Designing a small protein to bind a DUF5830 family protein

The target, a DUF5830 family protein from an unclassified Haladaptatus, presents a largely helical site where greasy side chains lie among charged ones. A binder must cover the nonpolar surface without depriving those charges of water or a partner.

Target sequence: MPTRDTVELGVELLSKLELEELTLAEAIDRIETITTNPATTREILDIAEMRGVIERDGTLLRPQSGNYVKFESEVVTKEGEFTCRRCNAAITTGYFIKMQAGELGPFGSSCIRKVTGRD

Starting binder, 92 residues: MTKEEMEKMAKELVEELKKDDEFMSMMKSVMKDGKTIKGEPSPSYSAAEFLIEDYVYENNPDIRNSDMSKEEKFEFFEILTDKFIEEIKKLQ

Computed backbone of the complex, before any changes:
């Protein structure tokens, strides 16, 4: 269900990517941890470009912000029984990203690094 | 629009897409790892659909300005994307 909060969460995620460049498919892989709705995905990408959060060049996107996720203060871990939002694996330690527009997660340790571009 | 009308229009648009060498080169690059499978959701499938939609709206204002509902547009672009993927795989 698309909401303004969903779109803002997606745009904020793109603003925090620790990557010089990624493909459109790689960006969509990350957006799909928030939403799989194609119209919402397009809105996230269009708004991110309009705001200067990313530049698009064909199949390539370049994040422009440089305001990376601060793992010490913006990532929270919880112990429990979770399903990773990116890969759907069962995990016992869930990583959550706290952003202005909301919280994103849970992720496994390898997937939070992939989602944020840390690594 | 009926599904049959969508299929007919999609077939015609695939032929239009195939005539654009620059677009075809880009799409072959998007699909080169063999993970883009018709009817199966994936980031590369979604990227292909995104780029096809951009191309179609840019080059076909009558489709851009049509009174198709959001649901009809979603179904139409899914049909079109699936047909395109099928055609491009024949060329590889």
């Amino acid at each position: 269900m698309p909401t303004r909060d969903t779109v803002e969460l997606g745009v904020e995620l793109l603003s925090k990517l620790e990557l010089e460049e990624l493909t459109l498919a790689e960006a969509i892989d990350r957006i799909e941890t928030i939403t799989t709705n194609p119209a919402t995905t397009r809105e996230i990408l269009d708004i991110a470009e309009m705001r200067g959060v990313i530049e698009r060049d064909g199949t390539l996107l370049r994040p422009q912000s440089g305001n990376y996720v601060k793992f010490e203060s913006e990532v929270v871990t919880k112990e429990g029984e979770f399903t990773c939002r990116r890969c759907n694996a069962a995990i016992t330690t869930g990583y959550f990203i706290k952003m202005q527009a909301g919280e994103l997660g849970p992720f496994g340790s390898s997937c939070i690094r992939k989602v944020t571009g840390r690594d | 629009m009926t599904k049959e009308e969508m299929e007919k229009m999609a077939k015609e648009l695939v032929e239009e897409l195939k005539k654009d060498d620059e677009f075809m080169s880009m799409m072959k690059s998007v699909m080169k790892d063999g993970k883009t499978i018709k009817g199966e959701p994936s980031p590369s499938y979604s990227a292909a659909e995104f780029l096809i939609e951009d191309y179609v709206y840019e080059n076909n204002p009558d489709i851009r300005n049509s009174d198709m509902s959001k649901e009809e547009k979603f179904e139409f672009f899914e049909i079109l994307t699936d047909k395109f993927i099928e055609e491009i795989k024949k060329l590889q």

All structures and binding outcomes here come from computational prediction, not experiment.

Initially, the binder's third helix lays Pro43, Ala47, Phe50 and Leu51 across a target patch that includes Leu24 and Ala25, while its Glu53 and Asp54 pair with target arginines. Each candidate alters the incumbent, the best binder so far, and replaces it only by scoring higher.

The first candidate, M26R with S46V and F74M, scores below the starting design. Binder Arg26 still touches target Thr59. Val46 stays against target Ile28 but lacks serine's hydroxyl for bonding to Glu32, and Met74 leaves target Pro38. Either loss could contribute.

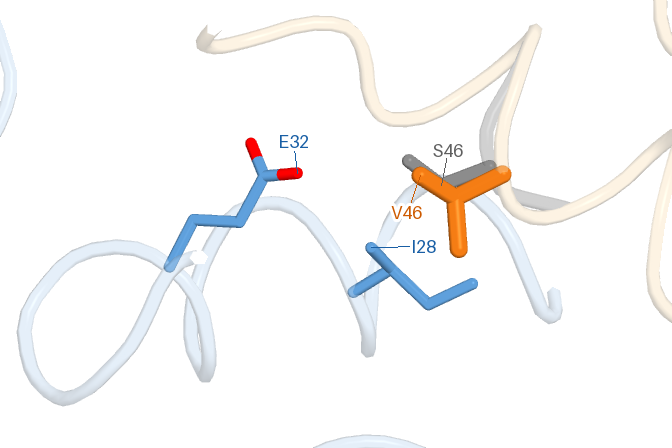
S46V near target Ile28 and Glu32, with the old side chain gray, the new orange and target residues blue. Here and below, any dashes link polar atoms that lie close in one sampled model; the text goes by what most predictions agree on, which may be fewer bonds.

With A47V and F50I, predicted binding is weaker. Valine trades target Leu24 for Ile28, while isoleucine keeps Leu24 and Arg42 but loses Leu45 and Arg56. The binder shifts, perhaps because branched valine needs more room than alanine.

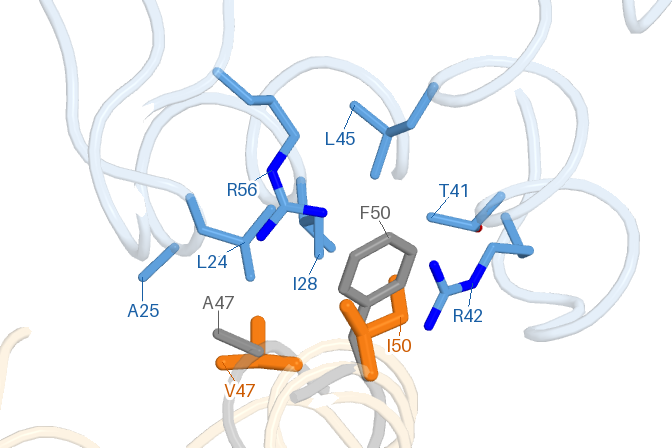
A47V and F50I among target Leu24, Ala25, Ile28 and Arg42.

E49D plus D54K scores far below the incumbent. No reliable complex emerges. Binder Glu49 only grazed target Pro38, but Asp54 formed salt bridges with target Arg42 and Arg56, where a positive lysine would probably be repelled.

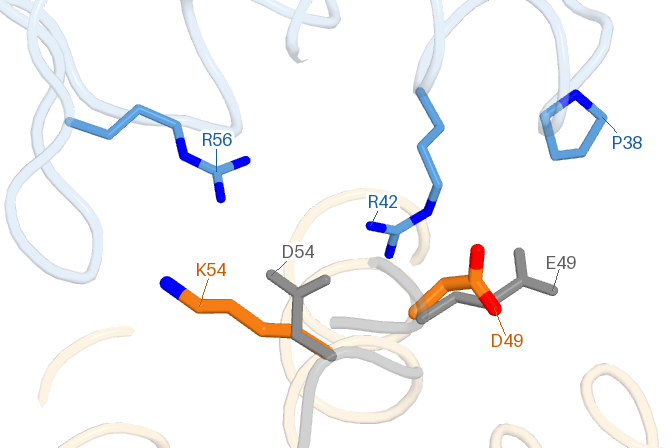
E49D and D54K overlaid on the earlier pose, with target Pro38, Arg42 and Arg56.

P43M with F50D makes predicted binding much weaker. The binder's placement is uncertain, so only the old contacts guide us: its Pro43 rested on target Ala25 and Asp29, and its Phe50 covered target Leu24 and Leu45. Burying aspartate against leucines would likely be costly.

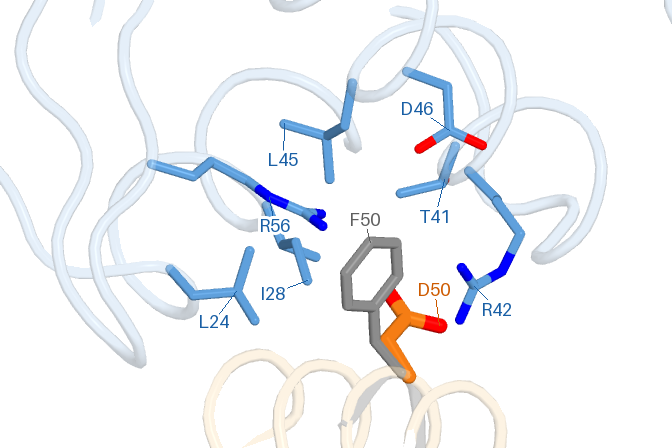
F50D overlaid on the earlier pose, near target Leu24, Arg42 and Leu45.

S46M, F50I and F74N together score above the starting design and become the incumbent. Binder Met46 gives up the bond to target Glu32 but stretches across Ile28, Pro38 and Thr41. Ile50 retains target Leu24, Leu45 and Arg42, including a backbone hydrogen bond to the arginine. Asn74 keeps target Pro38 and adds hydrogen bonds to Asn37 and the Ala39 backbone. Broader packing and new polar bonds may both help, and isoleucine evidently can be accommodated here.

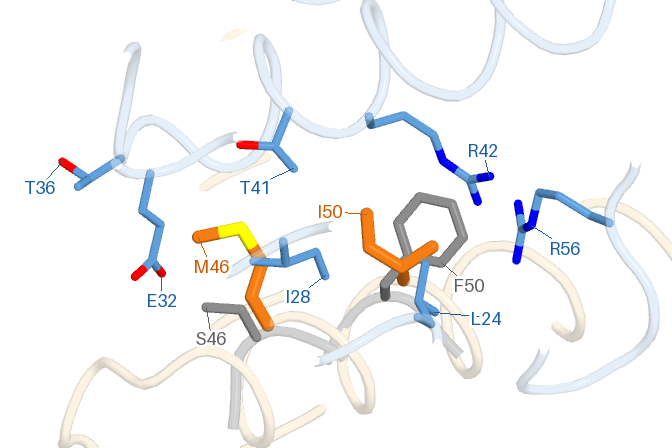
S46M and F50I with target Leu24, Ile28, Glu32, Thr41 and Arg42.

For M26Q with E53Q, predicted binding is much weaker. Glutamine touches target Thr59 as methionine did, while binder Gln53 replaces the salt bridge to target Arg42 with a hydrogen bond. Binder Ile50 also loses its backbone bond and its contact with target Leu45. The pair seems to loosen the central helix.

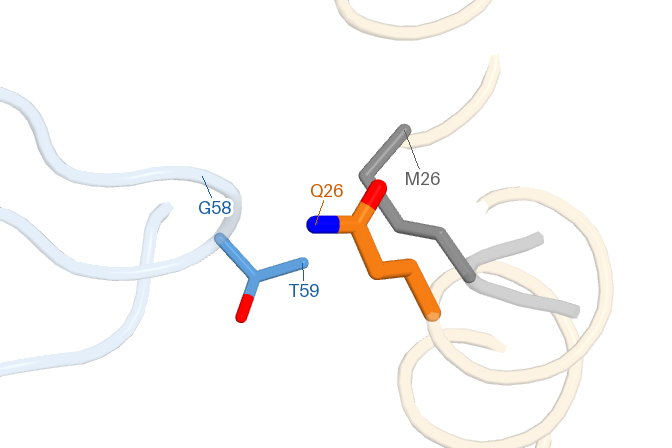
M26Q beside target Gly58 and Thr59.

D33E and E49M score above the incumbent and are kept. In a binder loop, Asp33 had no lasting contact; the longer glutamate reaches target Thr23 and hydrogen-bonds to it, despite the like charge of target Glu26 nearby. Met49, like its predecessor, only brushes target Pro38. The added reach may help, though binder Asn74 loses contacts with target Asn37 and Pro38.

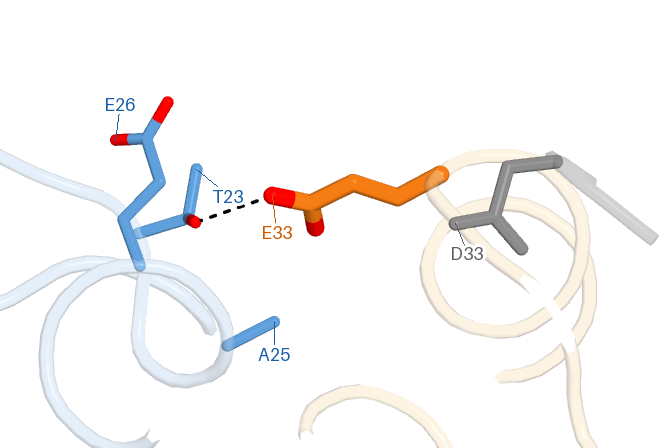
D33E near target Thr23 and Glu26, with the old binder overlaid on the new pose.

Predicted binding weakens with E33Q and I50L. Binder Gln33 touches target Thr23 without the hydrogen bond. Leu50 keeps target Arg42 contact but loses Leu24 and the backbone bond. Leucine and isoleucine differ only in branching, so shape may matter at position 50.

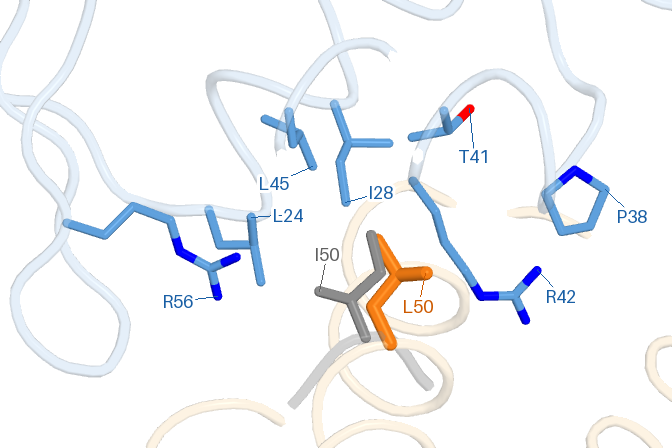
I50L among target Leu24, Arg42 and Leu45.

L51I with D54S scores far below the incumbent. Binder Ile51 keeps target Leu24 and adds Thr59, but short, neutral Ser54 scarcely reaches target Arg56. Losing the salt bridges to Arg42 and Arg56 is the likelier cause.

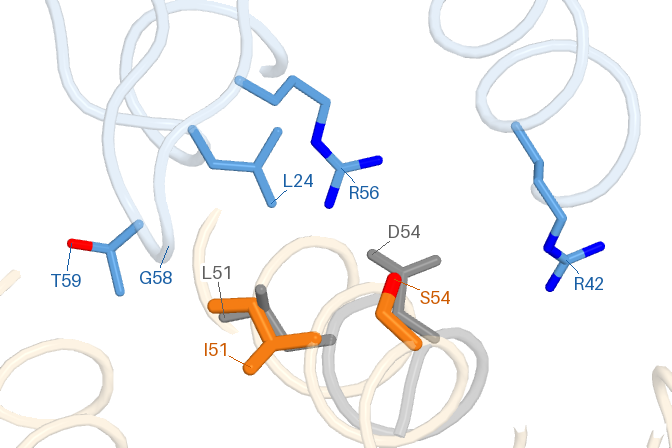
L51I and D54S with target Leu24, Arg42, Arg56 and Thr59.

Combining P43N, E53Q and D54E gives much weaker predicted binding. Proline's ring sat against target Ala25, Ile28, Asp29 and Glu32, which asparagine merely skims. Binder Gln53 hydrogen-bonds to target Arg42, and Glu54 pairs only with Arg56. Arg42 thus has no salt bridge left, which may compound the poorer packing.

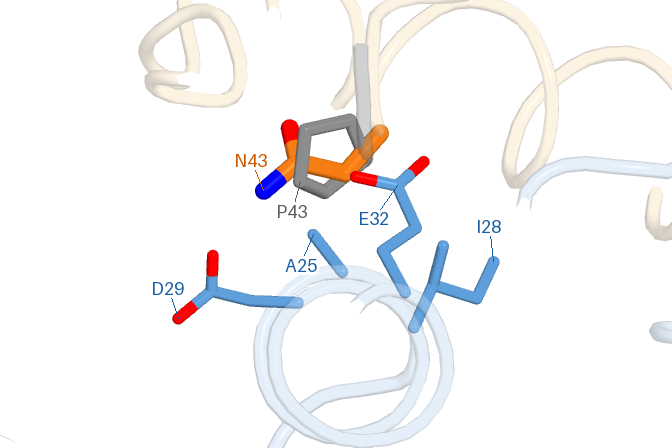
P43N facing target Ala25, Ile28, Asp29 and Glu32.

E53Q with K70E scores higher, making this the incumbent. Binder Gln53 again exchanges a salt bridge for a hydrogen bond to target Arg42, but Asp54 remains. In the binder's fifth helix, Glu70 rests on target Ala39, where lysine had no persistent contact, and Ile50 regains target Leu45. These modest differences do not clearly explain the gain, but they show that position 53 can go without a charge.

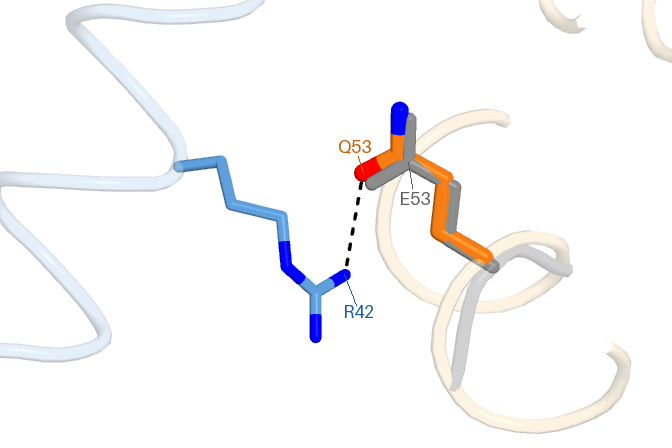
E53Q beside target Arg42.

D54E and E70Q together score below the incumbent. Binder Gln70 preserves the contact with target Ala39. Glu54 keeps target Arg56, loses Arg42 and approaches the negative Asp46, while binder Ile50 loses its backbone bond. An extra methylene apparently misplaces the carboxylate.

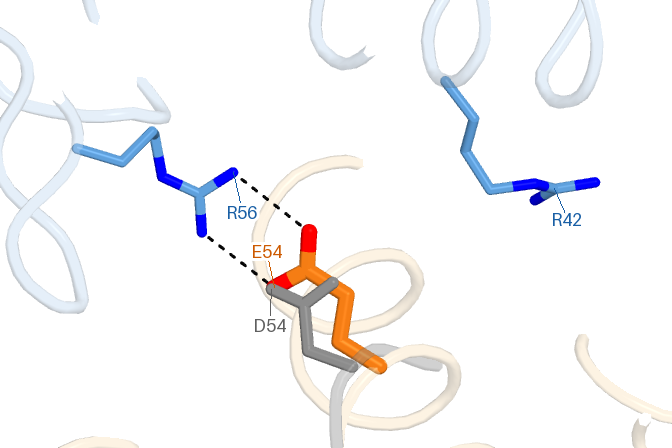
D54E with target Arg42 and Arg56.

Predicted binding is far weaker for A47F with E70V. No dependable arrangement is found. Binder Glu70 touched only target Ala39, whereas Ala47 nestled against target Leu24 and Ala25, probably leaving no room for a phenyl ring.

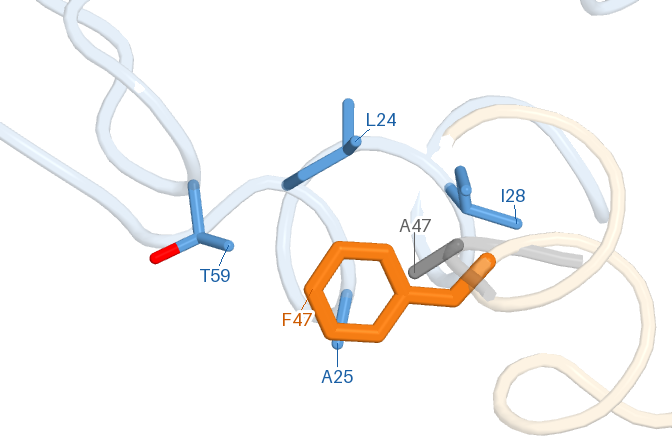
A47F overlaid near target Leu24, Ala25 and Ile28.

V30L plus L51Y scores far lower. Binder Leu30 loses valine's contact with target Thr59. Tyr51 leaves target Leu24 to hydrogen-bond with the backbone of Gly58 and Thr59, while binder Glu33 and Ile50 lose their hydrogen bonds. The new bonds seem not to repay the disruption.

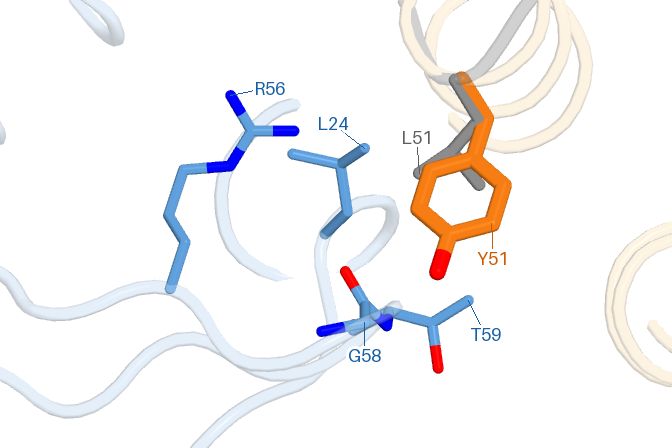
L51Y with target Leu24, Gly58 and Thr59.

M26Q with E70R strengthens predicted binding, and both changes are carried forward. Binder Gln26 keeps target Thr59 but drops Gly58. Long, positive Arg70 lies against target Pro2 and Ala39, hydrogen-bonds to Thr40 and forms a salt bridge with Glu43. In the binder's loop, Glu33 leaves target Thr23, while Lys38 bonds to the target's Cys87 backbone and Glu40 to its Thr36. Arginine is the plausible driver, though it is not tested alone.

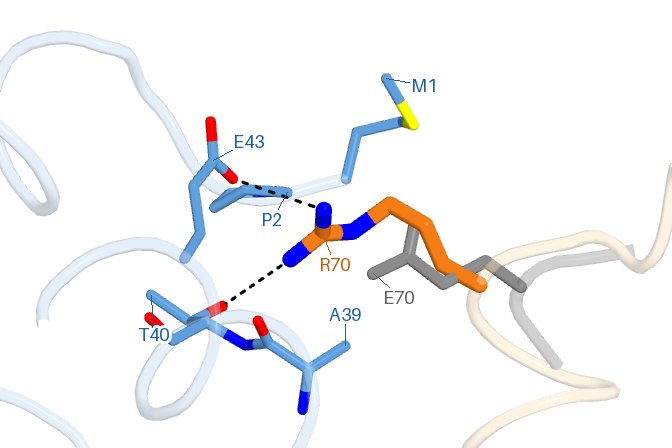
E70R among target Pro2, Ala39, Thr40 and Glu43.

D54E with R70Y scores far below the incumbent. Binder Tyr70 retains only target Ala39, and Glu54 again abandons target Arg42 and nears Asp46. The binder's loop reverts to its earlier contacts. Salt bridges vanish at both changed positions, which may explain the large drop.

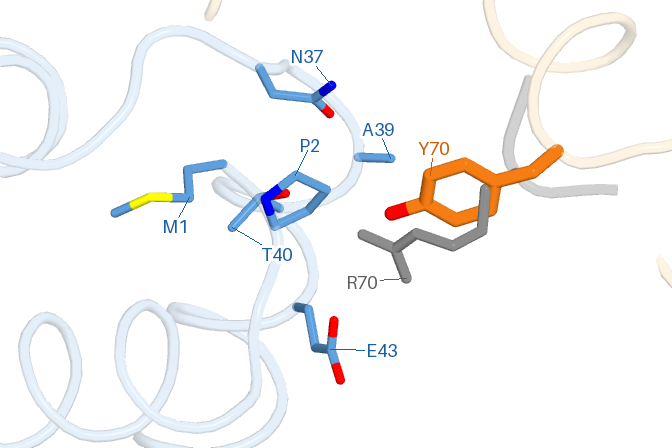
R70Y among target Pro2, Ala39, Thr40 and Glu43.

The best design overall carries M26Q, D33E, S46M, E49M, F50I, E53Q, K70R and F74N relative to the start. Its predicted binding is far stronger than the starting binder's, and its interface is modelled with confidence.

Final binder: MTKEEMEKMAKELVEELKKDDEFMSQMKSVMKEGKTIKGEPSPSYMAAMILIQDYVYENNPDIRNSDMSREEKNEFFEILTDKFIEEIKKLQ

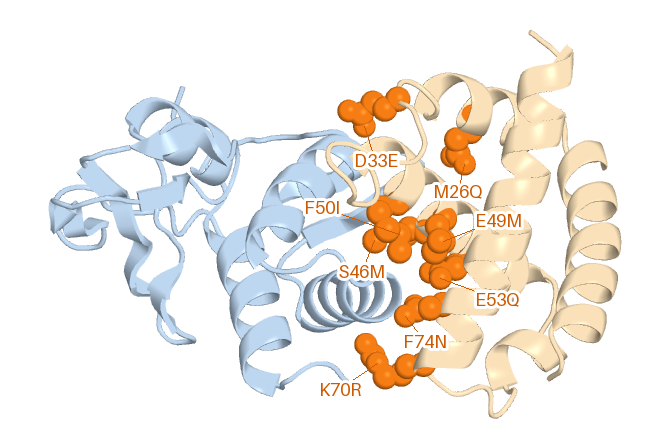
The final complex, with the target pale blue, the binder pale orange and side chains that differ from the start as orange spheres.

Because changes come in groups, preferences at single positions are inferences. The predictions favor a fitted nonpolar face on the binder: proline at 43, little alanine at 47, and isoleucine at 50 with leucine at 51, together covering target Leu24, Ala25, Ile28 and Leu45. Methionine at 46 extends that cover to target Pro38 and Thr41.

Around this face, they favor polar groups of suitable reach: aspartate at 54 between target Arg42 and Arg56, a hydrogen-bonding partner for Arg42 at 53, arginine at 70 for target Thr40 and Glu43, and asparagine at 74 for target Asn37 and the Ala39 backbone. They disfavor bulk at 47 or 51, replacing the proline at 43, charge at 50, and lengthening, neutralizing or reversing the acid at 54.